Designing an antibody Fv against proteasome assembly chaperone 3

This site poses a problem of mixed chemistry. Nonpolar helical surface lies among lysines, beside loops and strands rich in acidic residues, so a binder has to cover the greasy parts without burying a charge that has no partner. The target is proteasome assembly chaperone 3 from Euthyneura, possibly a single domain of it. Every structure and binding effect here is a computational prediction, with no experimental measurement behind it.

Target: MAAPSDSSSRRSIVPYKQAADEVLGHHTEVVVNKFEDHLFVIVTQYMKIGTVVEVRRELISDEVQGDIPEFSTKVLLGKDEPITHVVAKKIVTEINPPIPVILTLALKDTSLETAEAVIRLIKLCL

Starting Fv: VH: EVQLVESGGGLVQPGGSLRLSCAASGFRLRRYDMHWVRQAPGKGLEWVASISADGDSTYYADSVKGRFTISADTSKNTAYLQMNSLRAEDTAVYYCARYELDYTSQSIYFDYWGQGTLVTVSS VL: DIQMTQSPSSLSASVGDRVTITCRASQSNVKQLAWYQQKPGKAPKLLIYSATTLQSGVPSRFSGSRSGTDFTLTISSLQPEDFATYYCQQGDSYPLTFGQGTKVEIK

This is the structural model for those sequences.
Amino acid sequence: MAAPSDSSSRRSIVPYKQAADEVLGHHTEVVVNKFEDHLFVIVTQYMKIGTVVEVRRELISDEVQGDIPEFSTKVLLGKDEPITHVVAKKIVTEINPPIPVILTLALKDTSLETAEAVIRLIKLCL
Amino acid sequence: EVQLVESGGGLVQPGGSLRLSCAASGFRLRRYDMHWVRQAPGKGLEWVASISADGDSTYYADSVKGRFTISADTSKNTAYLQMNSLRAEDTAVYYCARYELDYTSQSIYFDYWGQGTLVTVSS
Amino acid sequence: DIQMTQSPSSLSASVGDRVTITCRASQSNVKQLAWYQQKPGKAPKLLIYSATTLQSGVPSRFSGSRSGTDFTLTISSLQPEDFATYYCQQGDSYPLTFGQGTKVEIK
């Protein structure tokens, strides 16, 4: 909502929520922005954006069980490491959103315990 | 029984091209990352290229980037390595190998390997 | 790029000996390492993954350990079929890299 011209500045409305916690001794922040066609999720232990990963839902055909939903990952920007895909898939699979996710990751710790804590923080912001 | 069978190796002149195939059986290619690793005669192992199970990500060693293309055809359960602008230093046995994404292991390792196909680049 | 430095480059040993091969990573982000055995004319075979986990079907005389950036493959009692070349491999960062290999020969 725009503010009066002489006593305040106009504030842009960004539909986001944020949460933070200490996780294994690291200050951990999560920001979730919901857009019509995707979620934008920032996860950081470095106070910066980090590696940008696109995560999309795909159906994988299985001859016994039929189509099985699975998430595909692609690094759009930053260092592309195997751990990036493992962590991104874990996080987004547990969130299970109906739309694609742009996930940014800047983690000091990539343990399963940290991933579970990040998932809890993200769920608080949904 | 998990098997990987490479084919398409042979003798080629410098600057030539070859396409290697890696036929998989006993598992579905769609669920595994696929890799090519080469070994020059009398030398150690060198990673060459990888493709993710979903096909969305490909990775190359600097020595082959721009010349080699990894791909997969899940309908044929086969991975490929297109090798262009071949050089003498590309002479090696080429192995295909697989990796299953596993959260308990957060690094890439190769649980099954093919028997290899020899590529010789010589005038 | 992460360099993996194996030591020794070769060793001679007798059946029954305890054999230790080390692999040092050039960067501390290497946390999980694989070990392979390769016999002449054959493809590599996975022995150990995640630094310490024994691959199914691999004899229990093989073990792996980690201390910081130093990784060790141990064969507790060398058998005739263990004479081969051994490679370590990091898969934590692209490019994926192997150690230069350690050849274990019969004395």

Binder residues are marked HC (heavy chain) or LC (light chain) and numbered sequentially along each chain, without an antibody numbering scheme. Unmarked residues belong to the target. At the start, CDR-H3 lies against the helical face around P82, V86 and L112, CDR-H2 reaches D80 and a neighboring strand, and CDR-L3 meets E81 and P82. Each round modifies the baseline, meaning the best design so far.

Round 1. The replacements are S to T at HC position 57 (CDR-H2), Y to D at HC position 103 (CDR-H3) and G to L at LC position 91 (CDR-L3). This variant is a far poorer predicted binder, and the baseline stays. In the baseline, HC S57 hydrogen bonds to the T73 backbone, HC Y103 rests against V86, V87, K90 and L112, and LC G91 grazes P82. The variant has no reliable placement. Trading a ring for a short carboxylate could sacrifice nonpolar contact, but the three effects cannot be separated.

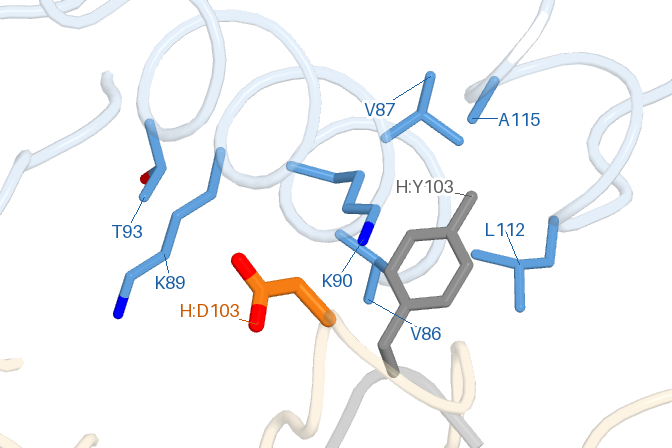
HC Y103D near V86, V87, K90 and L112, with the old side chain gray, the new one orange and target residues blue. Each close-up shows one of several predicted models, with close polar atoms joined by dashes; the text follows the consensus of the predictions, so the two can differ.

Round 2. I to V at HC position 108 (CDR-H3) comes with L to F at LC position 96 (CDR-L3). The pair is predicted to be beneficial and becomes the baseline. HC V108 keeps the isoleucine's contact with P82, and LC F96 reaches that proline, which the leucine did not steadily do. Elsewhere, HC R30 gains a salt bridge to E70 and LC S93 a hydrogen bond to E81. Aromatic rings pack well against proline, a plausible explanation, although neither replacement is tested alone.

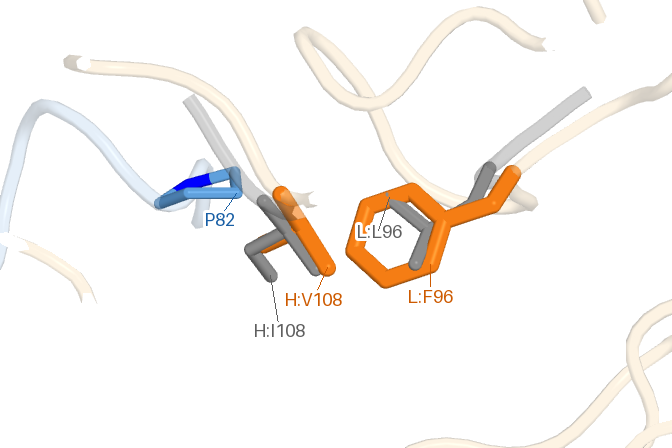
HC I108V and LC L96F beside P82.

Round 3. With Y to E at HC position 103 alone, the design is much less likely to bind, by the model, and is set aside. The tyrosine now contacts V86, V87, K90, S111, L112 and A115 and hydrogen bonds to the T110 backbone. The glutamate variant cannot be placed with confidence. This baseline seems to rely on the ring to cover that largely nonpolar patch.

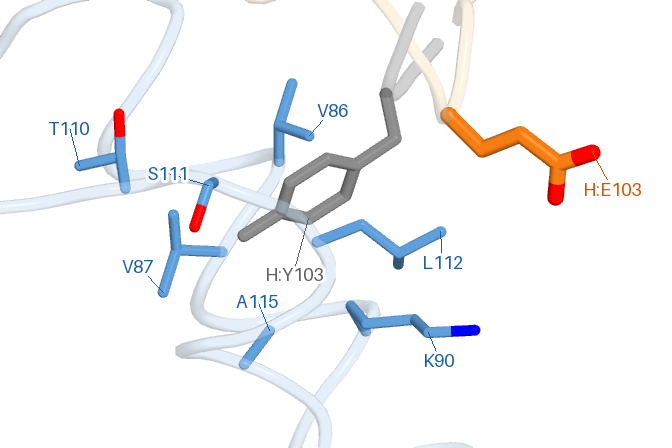
HC Y103E laid onto the earlier design's pose, near V86, V87, K90, T110 and L112.

Round 4. G to W at LC position 91 is predicted to be strongly deleterious, leaving the baseline unchanged. The glycine only brushes P82, and with tryptophan no dependable complex emerges. Losing so faint a contact explains little. The large indole may instead crowd the neighboring binder loops.

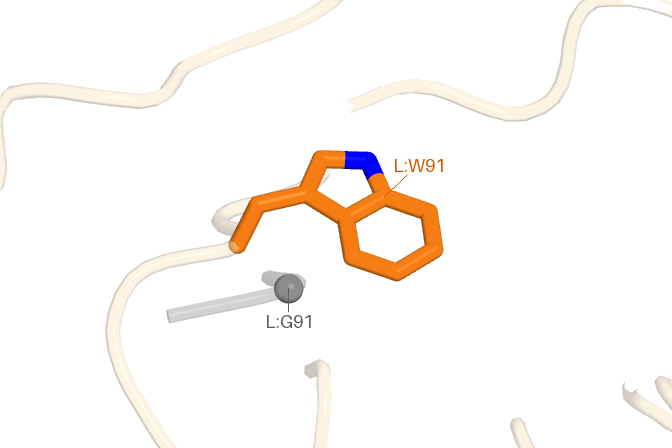
LC G91W, with no target residue close enough to be drawn.

Round 5. Y to K at HC position 59, in CDR-H2, gives a better predicted binder, which is carried forward. The tyrosine lay against D80 and hydrogen bonded to D80 and H85. The lysine also lies against D80 and forms a salt bridge with it, a natural match for an acidic loop. The pose shifts too: HC R31 meets I60 and HC D56 pairs with K74, while the salt bridges from HC R28 to D62 and HC R30 to E70 disappear, as does HC D54's packing against S72. The gain may owe as much to this rearrangement as to the new charge pair.

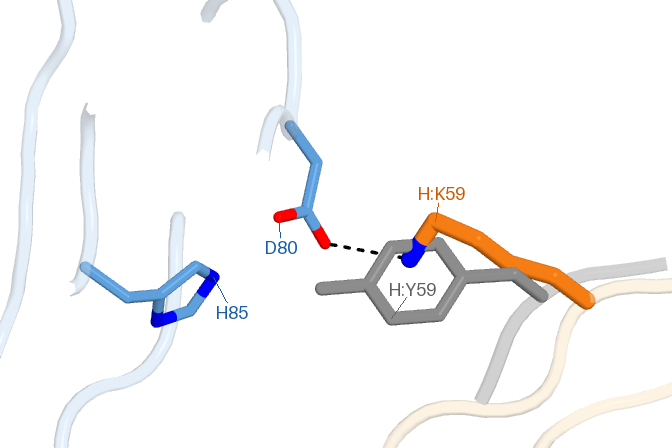
HC Y59K with D80 and H85.

Round 6. Y to H at HC position 103 is combined with S to Y at LC position 93 (CDR-L3). The result is far inferior by the score and is dropped. In the shifted baseline, HC Y103 sits against V86, K89, K90 and T93, and LC S93 hydrogen bonds to E81. The variant's binding mode is unresolved. Histidine offers less nonpolar surface, and tyrosine may be too long to preserve the serine's bond, so either could be responsible.

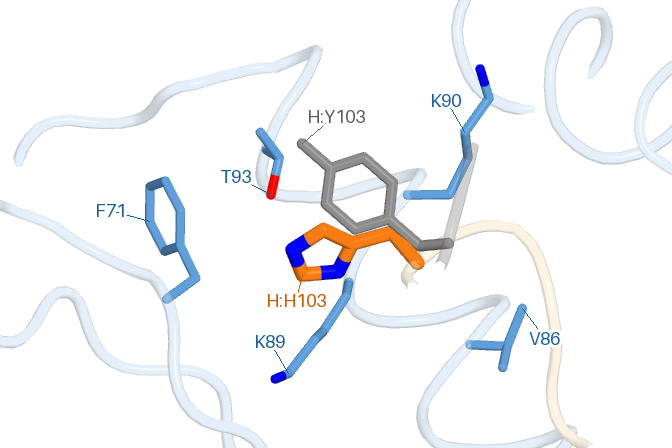
HC Y103H laid onto the earlier design's pose, near V86, K89, K90 and T93.

Round 7. After Q to M at HC position 106, in CDR-H3, the design is more likely to bind, by the model, and takes over as baseline. The glutamine touched V86, S111 and L112 and hydrogen bonded to the T110 backbone. Methionine gives up that bond and settles among V86, V87, K90, L112 and A115. A flexible, nonpolar side chain appears to suit this surface between helices better than an amide. HC Y99 also gains contact with P82, while HC L101 leaves H85 and LC Y94 loses its backbone hydrogen bond to E81.

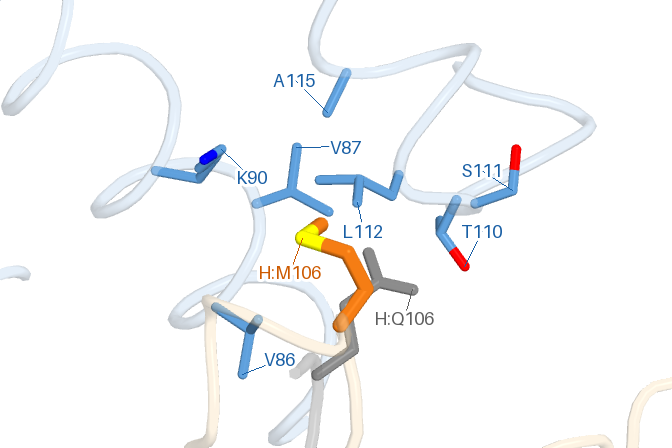
HC Q106M among V86, V87, K90, L112 and A115.

Round 8. Y to E at HC position 103, now on the methionine-containing baseline, is predicted to be highly deleterious and is not kept. The tyrosine lies along V86, K89 and K90, and the glutamate variant finds no trustworthy pose. Nearby lysines are apparently not enough, in this background, to offset losing the ring.

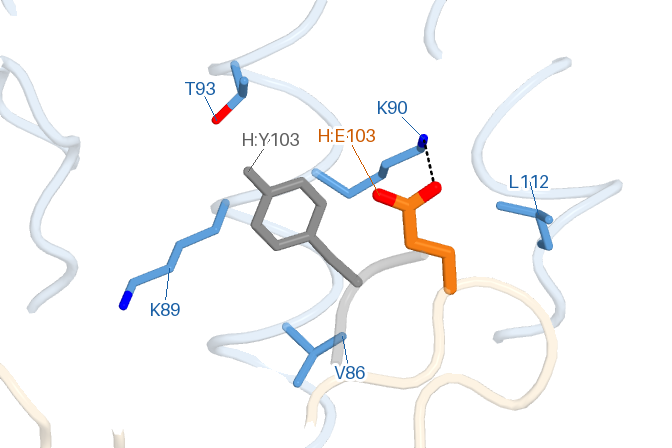
HC Y103E near V86, K89 and K90.

Round 9. R to K at HC position 28, in CDR-H1, is predicted to be neutral, so the arginine stays. It skims S61, D62 and E63, whereas lysine rests against D62 and forms a salt bridge with E63. Both are positive, and an exposed ion pair at the rim may add little because water competes for it.

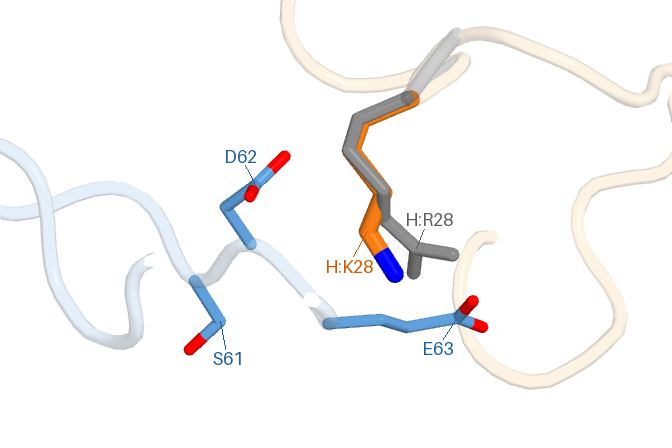
HC R28K beside S61, D62 and E63.

Round 10. Q to W at LC position 32, in CDR-L1, leaves the design about equally likely to bind, by the model, and the baseline holds. Glutamine hardly reaches I83, while tryptophan covers P82, I83 and V86. HC L101 regains H85, and LC K31 hydrogen bonds to T110. However, HC Y99 loses P82, HC Y103 loses V86 and HC M106 loses V87. The indole seems to redistribute packing with no net benefit.

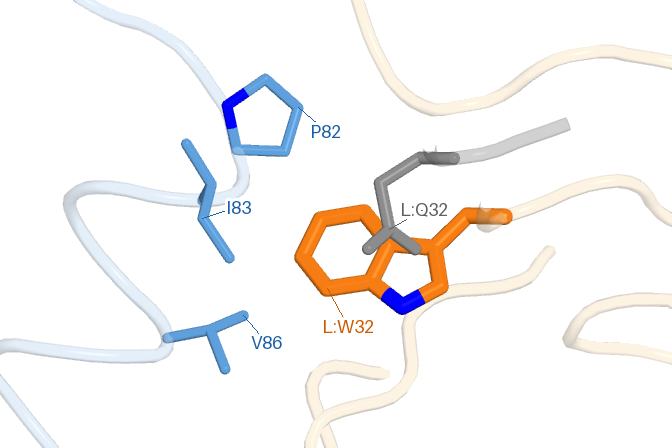
LC Q32W with P82, I83 and V86.

Round 11. K to Y at HC position 59 restores the original residue and is level with the baseline by the score, so lysine is retained. Tyrosine still lies against D80, with a hydrogen bond in place of the salt bridge, and HC R28 picks up a salt bridge to E63. Either way of engaging D80 appears adequate here, suggesting that the advantage in round 5 depended on context.

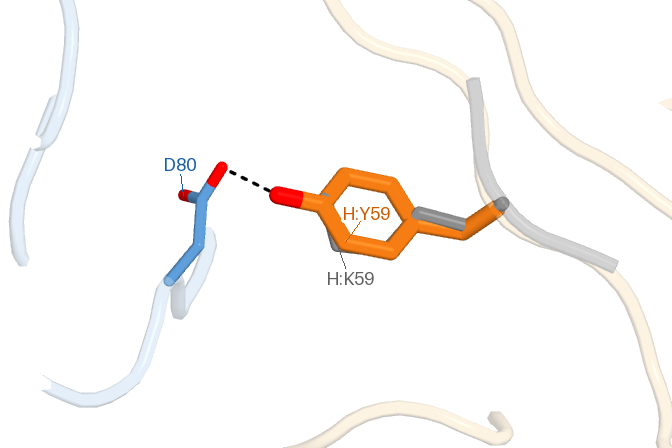
HC K59Y next to D80.

Round 12. T to I at HC position 104 (CDR-H3) is paired with F to L at LC position 96. The variant is a much poorer predicted binder and is discarded. HC T104 has only marginal contact with L112, LC F96 presses against P82, and the variant cannot be reliably positioned. Removing the ring from the proline is a reasonable suspect, but isoleucine could also disturb CDR-H3.

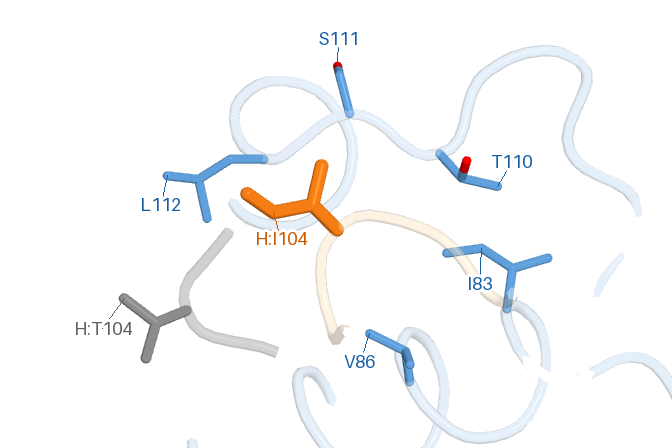
HC T104I laid onto the earlier design's pose, near I83, V86, T110, S111 and L112.

Round 13. Y to W at HC position 103 accompanies the same F to L at LC position 96. Together they are far inferior by the score, and the baseline is unchanged. HC Y103 contacts V86, K89 and K90 and LC F96 contacts P82, but the variant's arrangement is uncertain. Sharing a replacement with round 12 strengthens the suspicion that LC F96 matters, though the bulkier tryptophan may carry its own cost.

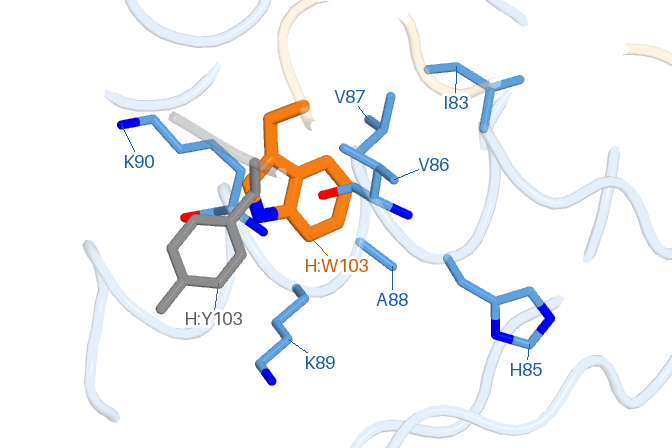
HC Y103W laid onto the earlier design's pose, near V86, K89 and K90.

Round 14. Y to N at HC position 99, in CDR-H3, makes the design far less likely to bind, by the model, so the tyrosine remains. Its ring touches P82, and the asparagine variant yields no credible complex. That contact also vanishes in round 10 without a net penalty, so the ring may matter more for supporting the loop.

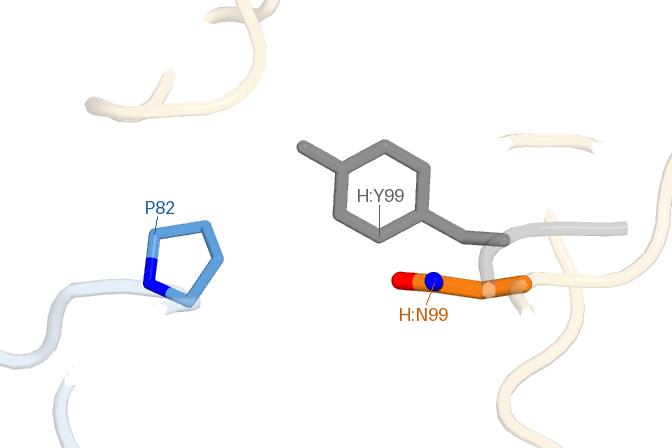
HC Y99N beside P82.

Round 15. The replacements are Y to E at HC position 103, Y to R at HC position 109 (CDR-H3) and G to L at LC position 91. The combination is superior by the score and becomes the baseline. Where tyrosine lay along V86, K89 and K90, HC E103 lies against both lysines and forms a salt bridge with K89. HC position 109 has no steady target contact before or after, and LC L91 grazes P82 as glycine did. HC L101 gains H85 and LC K31 bonds to T110, while HC Y99 loses P82 and HC M106 loses V87 and K90. Since glutamate alone was strongly deleterious in the predictions, one or both companions probably help it, perhaps by reshaping the loops. The contacts do not show how.

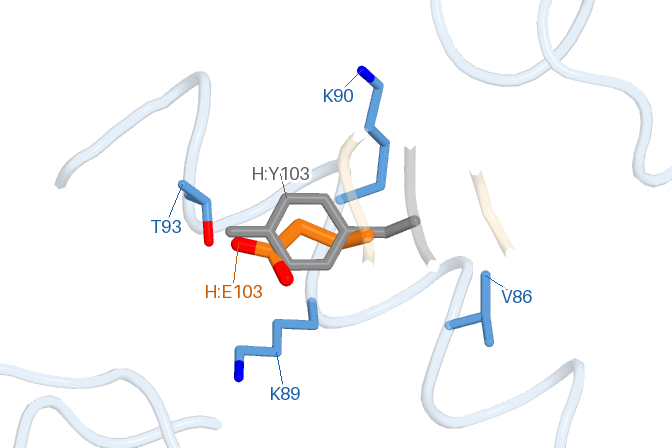
HC Y103E with V86, K89, K90 and T93.

The round 15 design is the best overall, a far better predicted binder than the start, with a confidently modelled interface.

Final Fv: VH: EVQLVESGGGLVQPGGSLRLSCAASGFRLRRYDMHWVRQAPGKGLEWVASISADGDSTKYADSVKGRFTISADTSKNTAYLQMNSLRAEDTAVYYCARYELDETSMSVRFDYWGQGTLVTVSS VL: DIQMTQSPSSLSASVGDRVTITCRASQSNVKQLAWYQQKPGKAPKLLIYSATTLQSGVPSRFSGSRSGTDFTLTISSLQPEDFATYYCQQLDSYPFTFGQGTKVEIK

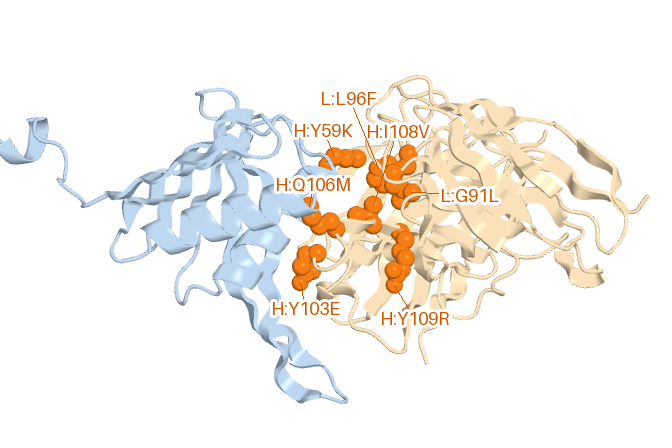
The whole final complex, with the target pale blue, the binder pale orange and side chains that differ from the start as orange spheres.

The predictions favor nonpolar side chains at the center of this site. HC V108, LC Y94 and LC F96 surround P82, HC L101 covers H85 and V86, and HC M106 spans V86, L112 and A115. Around them, the target takes complementary polar partners: lysine or tyrosine at HC position 59 for D80, HC R30 and HC R31 for E58 and E70, HC D54 and HC D56 for K74, and hydrogen bonds from LC S93 to E81 and LC K31 to T110.

At HC position 103, the predictions favor keeping tyrosine unless glutamate comes with HC R109 and LC L91, the only setting in which it is seen to pair with K89. They disfavor tryptophan at LC position 91, asparagine at HC position 99 and, less certainly, giving up LC F96. Extra rim salt bridges, or packing that displaces existing contacts, bring no clear predicted gain.